Side-chain swaps in a minibinder for an ArsR family regulator

The target was a bacterial DNA-binding transcriptional regulator of the ArsR family.

Target sequence: MMLSSRKSAMTVLGSCASPVDIWKPFGYIKRNQMVPKRYKQRDAVFRAISDPTRREILSILRNGQQTVGQIAENFRMSRPAISKHLRLLHSAGLVSTRKRGTANLCSLDAEPLRVVDEWVQDYETFWSDSLQALKRHMEEKQ

Starting binder sequence: SREEAERLARRMQRILRFLRGFRRQLRLFLRTRDAEEAERIFNRLADQEDIGREMEEVRRELERILEEDRRQ

Predicted complex (target, then binder):
């Protein structure tokens, strides 16, 4: 199996993680057509889940829908600070809101996490196939 | 050389263990309420720069070894 080189065309969402080089092995699946929305979604998901507070918010939402106030009760930070985290999660597609009466209910949307899992599965398959090819190459050289 | 190929295979196995572990923990997060397990996944993601660099280096070395074989 021949590996293809890819030039990075990725939009960097955060400066602290030299992220263009990091994303090459995970994200650049070549076709004649690029998948720019997938790049942006993957970046947003990874950035969103890199923060401990946001990870805990997602854990809370696995138990069911909650209002911003209900979520905030679990933390020692202000409600505006929790709302800022929720906006980042919403932008990544991990949280959706639904109006119920006068309240907005937040719920977990796992689809972006499933998309990341499927994407990593493609890389797992690539590396597994590559390793088997290398092992066969070593056996044939005997 | 055979020794080079064996070293490369061990690096590729490490990459596979990381990818498999990441997927296992991600699916566990989706199924379980264990915040400590979720924290382990997300700390591994915070270290993604190192794994990405390793993957690119290993990919380049694999290409080199396969190119040498074509030049026999």
């Amino acid at each position: 199996m021949m590996l293809s080189s890819r030039k990075s065309a990725m939009t960097v969402l955060g400066s602290c993680a030299s992220p263009v080089d990091i994303w090459k092995p995970f994200g650049y699946i070549k076709r004649n057509q690029m998948v720019p929305k997938r790049y942006k979604q993957r970046d947003a998901v990874f950035r969103a889940i890199s923060d401990p507070t946001r990870r805990e918010i997602l854990s809370i939402l696995r138990n069911g829908q909650q209002t911003v106030g209900q979520i905030a009760e679990n933390f020692r930070m202000s409600r505006p600070a929790i709302s800022k985290h929720l906006r980042l999660l919403h932008s990544a597609g991990l949280v959706s809101t639904r109006k119920r009466g006068t309240a907005n209910l937040c719920s977990l949307d796992a689809e972006p996490l499933r998309v990341v899992d499927e994407w990593v599965q493609d890389y797992e398959t690539f590396w597994s196939d590559s390793l088997q090819a290398l092992k066969r190459h070593m056996e044939e050289k005997q | 050389s055979r020794e080079e190929a064996e070293r490369l295979a061990r690096r590729m196995q490490r990459i596979l263990r990381f990818l498999r572990g990441f997927r296992r923990q991600l699916r566990l997060f989706l199924r379980t309420r264990d915040a400590e397990e979720a924290e382990r996944i997300f700390n591994r993601l915070a270290d993604q720069e190192d794994i990405g660099r390793e993957m690119e280096e290993v990919r380049r070395e694999l290409e080199r070894i396969l190119e040498e074989d074509r030049r026999q």

All structures and binding effects described here were computed, and none was measured.

The first variant was A9Y+F42Y. In the starting design, which served as the baseline, A9 on the binder's first helix grazed target L131, L134 and M138, while F42 on the second helix rested against target I49 and R55. The pair was predicted to diminish binding sharply. No reliable bound arrangement emerged, so new contacts could not be read. A tyrosine may have been too large for the alanine's space, or the hydroxyl added at 42 may have been buried without a partner.

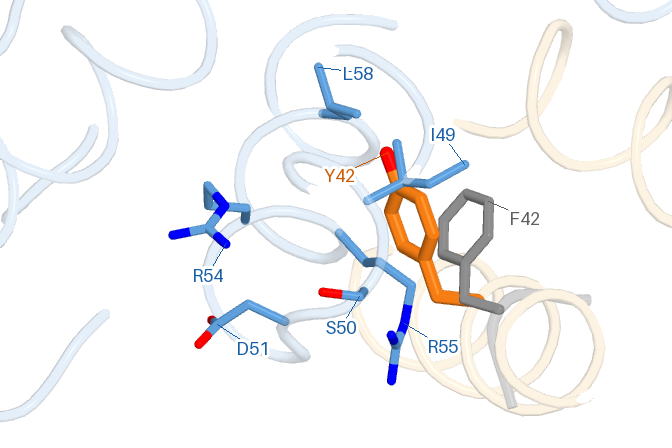
F42Y laid onto the baseline pose near target I49, R55 and L58, with the old side chain in gray, the new one in orange and target residues in blue. These views use one predicted model apiece and draw its polar contacts as dashes; the text counts only contacts that most of the models share.

The swap I15W replaced a first-helix isoleucine that lay against target W127. Computed binding went down. The tryptophan found no lasting contact, and binder L19 lost touch with target Y123 and W127, although binder R2 and E6 reached target M138. The large indole probably could not settle where the compact isoleucine had fitted.

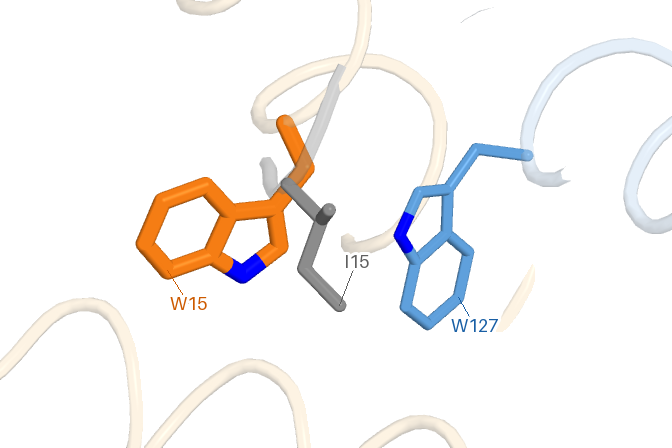
I15W beside target W127.

On the second helix, L62M changed a leucine that touched target L134. The modelled interaction stayed about as strong. Methionine met target S130 instead, suggesting that this site could accept another nonpolar side chain of similar size. The baseline kept its leucine.

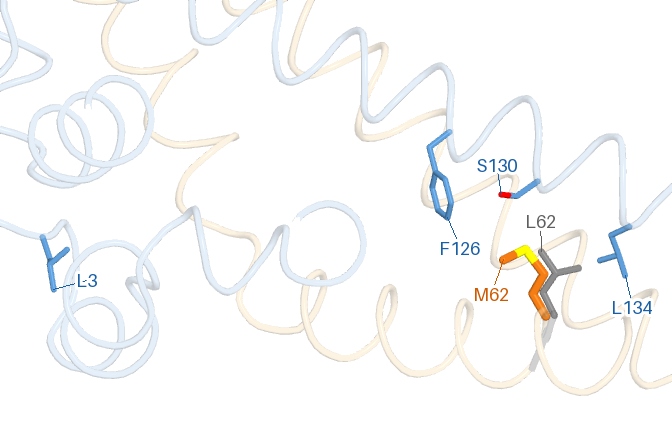
L62M with target F126, S130 and L134.

M12I+L16N altered the middle of the first helix. M12 had contacted target W127, S130 and L131, and L16 had lain among target E124, W127, S128 and L131. The variant performed much like the baseline in silico and was not kept. The binder moved somewhat, with I12 still touching W127 and L131, and N16 touching W127 and hydrogen bonding to S128. That bond may have offset the loss of nonpolar surface.

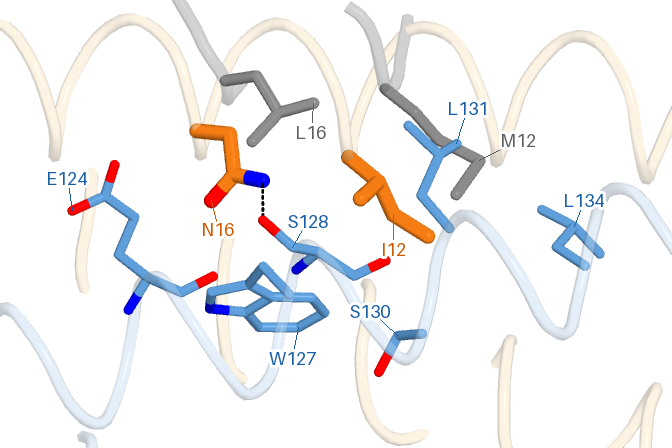
M12I+L16N with target E124, W127, S128, S130 and L131.

L16F+L45Y put aromatic rings in place of that same L16 and of L45, a second-helix residue that leaned on target F46 and I49. This variant was expected to be a far weaker binder, and it could not be placed on the target with confidence. Crowding was a plausible cause, since both new side chains were bulkier than leucine, but either swap could have been responsible.

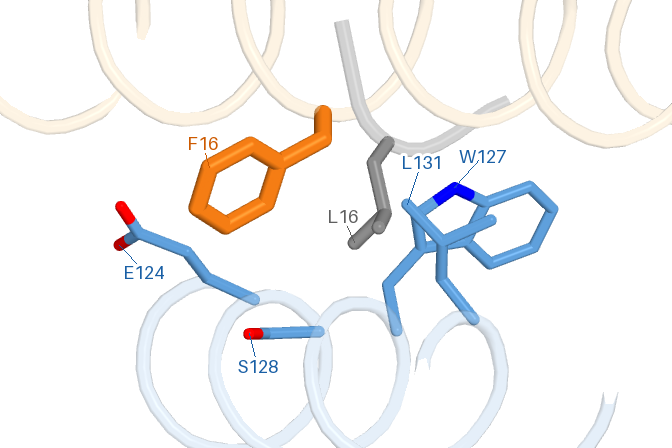
L16F among target E124, W127, S128 and L131.

Near the start of the first helix, L8H replaced a leucine in contact with target L134. The modelled interaction got weaker. Histidine made no persistent contact with the target, and the binder sat differently. A polar ring was probably a poor substitute for an aliphatic side chain facing another leucine.

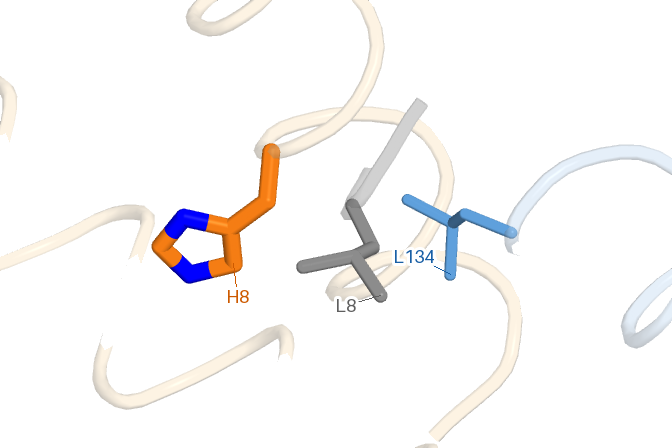
L8H near target L134.

F22Y added a hydroxyl to a first-helix ring that sat against target V116 and V120. Computed binding was essentially unchanged, and the swap was set aside. Tyrosine kept V120 and traded V116 for target W23, so the site seemed to accommodate either ring.

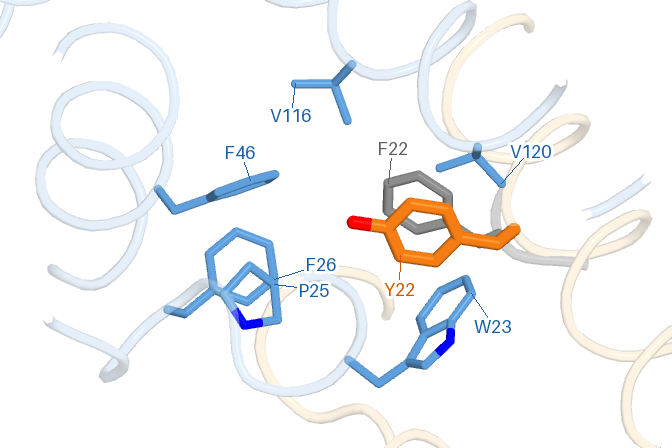
F22Y with target W23, V116 and V120.

E39K reversed the charge of a second-helix glutamate that had no stable contact with the target. The swap was predicted to boost binding. Lysine formed a salt bridge with target E56, and the binder repositioned, bringing its A38 against target S59 and its L30 into a backbone hydrogen bond with target R62. In several earlier variants, E39 had come close to the like-charged E56, so the gain plausibly came from turning a repulsion into an attraction. The E39K design became the baseline.

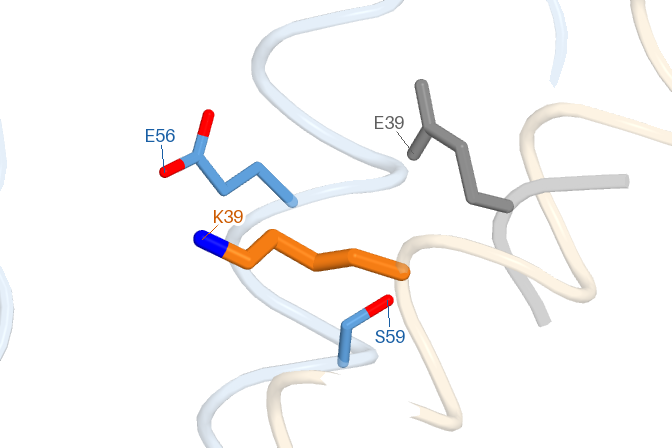
E39K with target E56 and S59, the old binder laid onto the new pose.

F42I+Q48L came next, both on the second helix. In the new baseline, F42 touched target R55 and L58, and Q48 only brushed target I22. The variant outperformed the baseline in silico. I42 retained R55 and L58 and added target S59, while L48 settled against target W23. The binder moved again, gaining a salt bridge from its R33 to target E111 and a contact from its F29 to target A110, though its L19 left target W127. A smaller residue at 42 may have allowed a closer fit, and leucine offered the tryptophan a nonpolar partner, but their contributions were not separated. Both swaps joined E39K in the baseline.

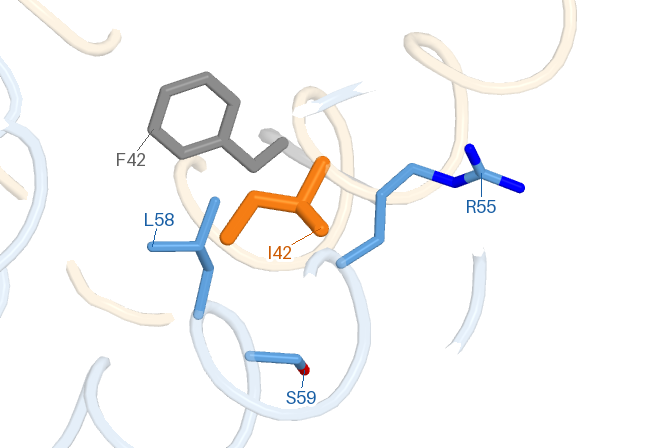
F42I with target R55, L58 and S59, the old binder laid onto the new pose.

Farther along the second helix, E56R+V58A changed the binder's own E56, which had no regular partner on the target, and V58, which touched target W127. Computed binding held about level, and neither swap was retained. R56 also went without a partner, and A58 still reached W127. The charge at 56 and the extra bulk at 58 appeared to matter little.

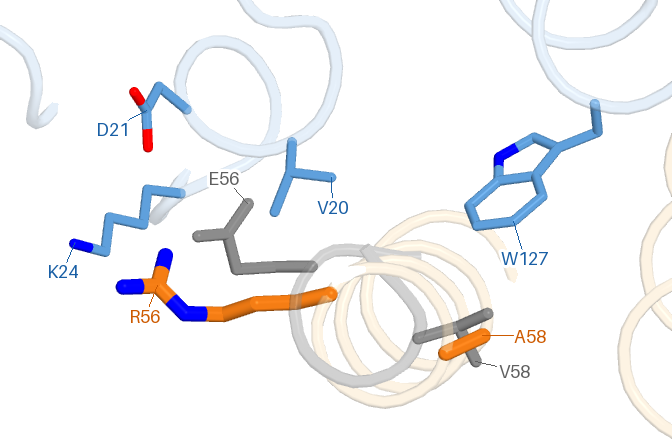
E56R+V58A with target D21, K24 and W127.

R2H+R23Y replaced two arginines of the first helix. R2 had hydrogen bonded to the backbone of target M138 and touched target Q142. R23 had formed salt bridges with target D117 and E124 while lying along target V120 and Q121. The modelled interaction got much weaker. H2 touched M138 and hydrogen bonded to Q142, and Y23 touched D117, V120 and Q121, hydrogen bonding to the last. The salt bridges were gone, however. Losing a positive charge between acidic residues was the likeliest explanation, although R23Y was not tested alone.

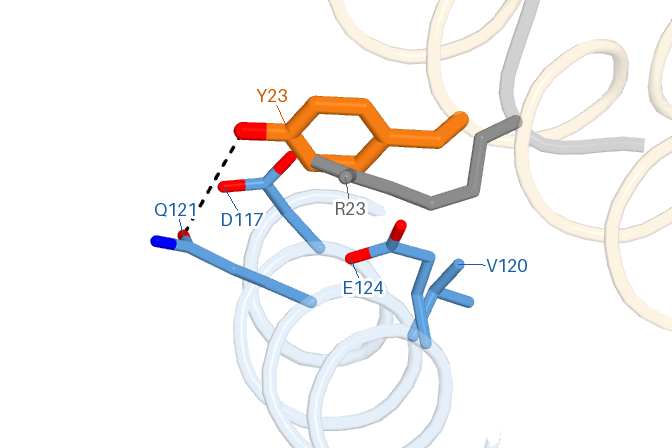
R23Y with target D117, V120, Q121 and E124.

R59G removed a second-helix side chain that lay against target W127. No appreciable change in binding was predicted. Glycine scarcely reached the tryptophan, and binder L62 lost its contact with target L13. The arginine seemed to add little, even though it touched a residue central to the interface, and the baseline stood.

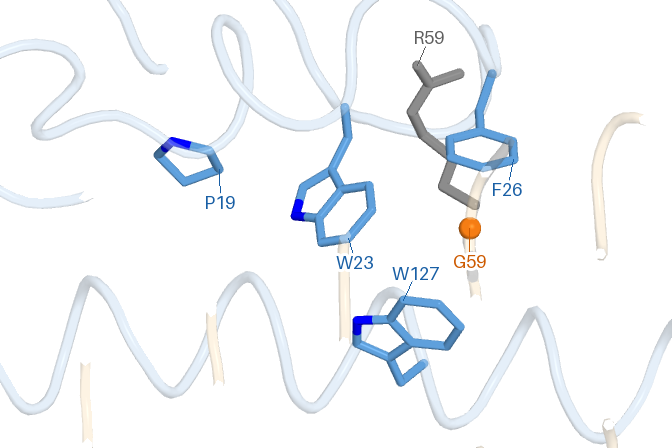
R59G with target W23, F26 and W127.

G52A+R70K changed two second-helix positions with little hold on the target. G52 had no consistent contact, and R70 just skimmed target R6 and M10. The variant roughly matched the baseline in silico and was not adopted. A52 lightly met target W119 and K70 had no lasting partner, so both positions remained marginal.

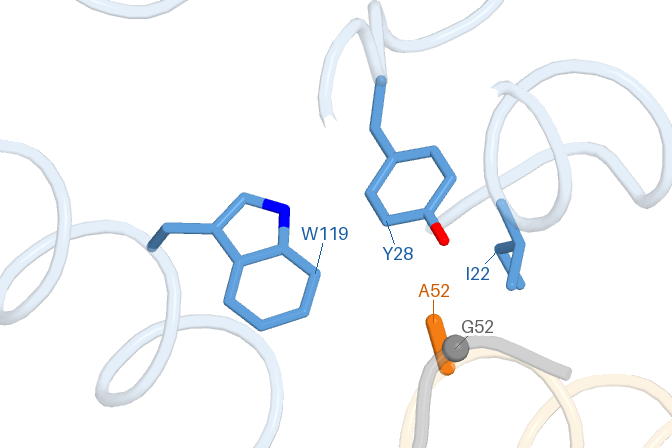
G52A near target I22, Y28 and W119.

R2Y+R70I returned to both ends of the binder, where R2 engaged target M138 and Q142, and R70 made its faint contacts with target R6 and M10. This variant was expected to bind about as well as the baseline, which was retained. Y2 rested against M138 and Q142 without the backbone hydrogen bond, and I70 grazed R6. Arginine thus appeared dispensable at position 2, which indirectly pointed to R23Y as the costly swap in R2H+R23Y.

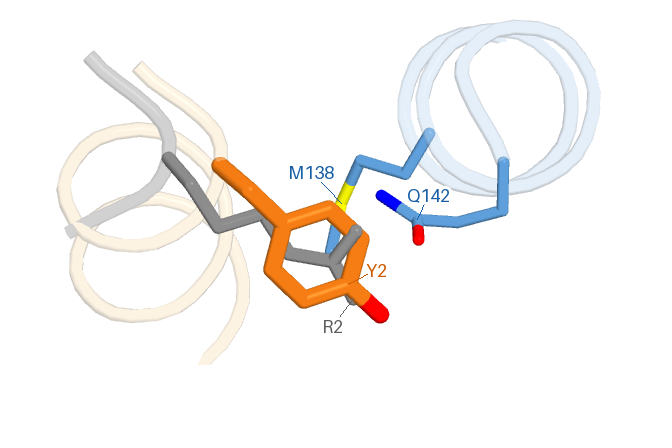
R2Y beside target M138 and Q142.

A46Y+D69W introduced large rings on the second helix. A46 had lightly touched target R55, while D69 had contacted target H137 and made a backbone hydrogen bond with target R6. Computed binding went down steeply. Y46 hydrogen bonded to target E56, and W69 lay against target L134 and H137 without the bond to R6. The new contacts did not explain so large a drop. Added bulk or the loss of the aspartate may have mattered, but neither swap was isolated.

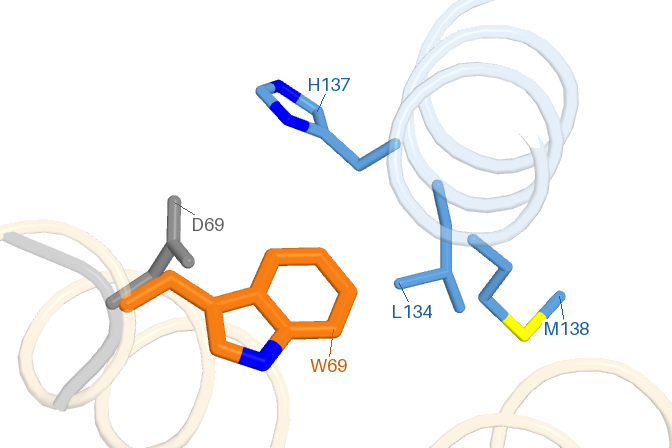
D69W with target L134, H137 and M138, the old binder laid onto the new pose.

L8Y+M55D changed the first-helix leucine that faced target L134 and a second-helix methionine that nestled against target Y123 and W127. The pair underperformed badly in silico. Y8 made only glancing contact with L134, while D55 stayed against both aromatic residues and hydrogen bonded to them. Those bonds may not have repaid the cost of stripping water from a carboxylate. Position 8 may also have contributed, since tyrosine, like histidine before it, was a polar ring that engaged L134 poorly.

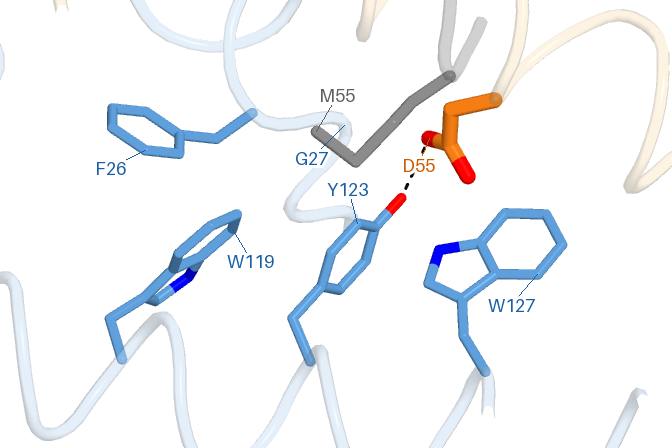
M55D with target F26, W119, Y123 and W127.

L66Y enlarged a residue late in the second helix that touched target L13. The modelled interaction was neither clearly stronger nor weaker, and the swap was not kept. Tyrosine held L13 and reached target M10 and H137, but binder L8 lost its contact with target L134. The gains and the loss may have cancelled.

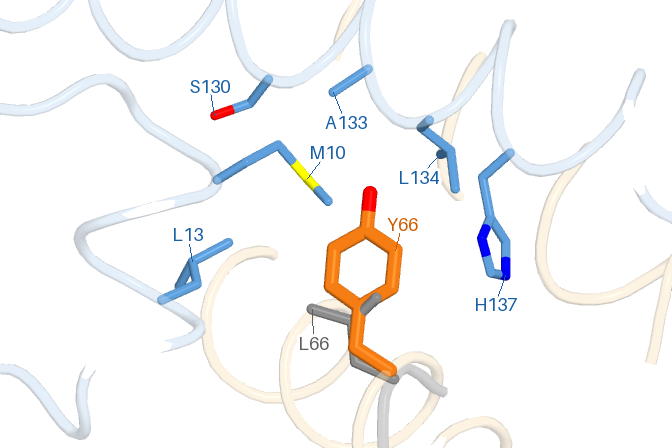
L66Y with target M10, L13, L134 and H137.

The best design overall was therefore E39K+F42I+Q48L. It had a confidently modelled interface and was expected to be a far stronger binder than the starting design.

Final binder sequence: SREEAERLARRMQRILRFLRGFRRQLRLFLRTRDAEEAKRIINRLADLEDIGREMEEVRRELERILEEDRRQ

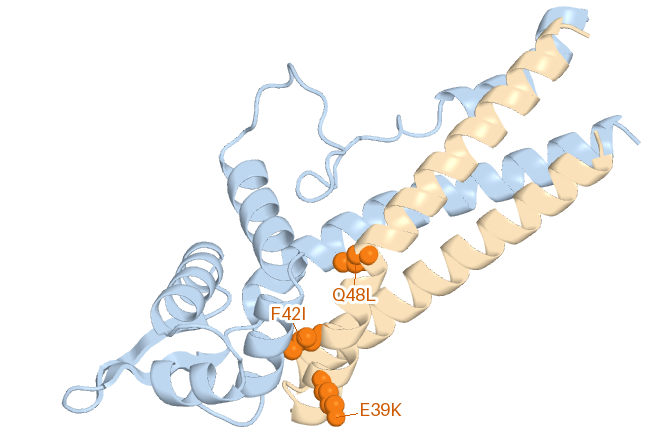
The final complex, with the target in pale blue, the binder in pale orange and the side chains that differ from the start as orange spheres.

For this target, the predictions favored a mostly nonpolar binder face along the helical stretch from L113 to M138, with target W127 at its center. Binder L8, M12, I15, L16, L19, F22, L26 and L30 supplied that face from the first helix, supported by M55 and L62 from the second. Moderately sized aliphatic residues were the safest choice at 8 and 15, whereas 22 accepted phenylalanine or tyrosine and 16 tolerated asparagine alongside M12I. Isoleucine at 42, against target R55, L58 and S59, was favored together with leucine at 48, against target W23.

The predictions also favored positive charges facing the target's acidic residues: R23 between D117 and E124, R20 by E124 and R33 by E111. Lysine was preferred to glutamate at 39, although in the final model it lay near target R62 and no longer bridged to target E56, so relief of repulsion may have mattered more than any particular pairing. Binder positions 2, 52, 56, 58, 59, 66 and 70 allowed some change with little computed effect. The swaps to avoid were large or polar rings at 8 and 15 and, on the less certain evidence of paired swaps, loss of the charge at 23, an acid at 55 and bulkier aromatic residues at 9, 16, 42, 45, 46 and 69.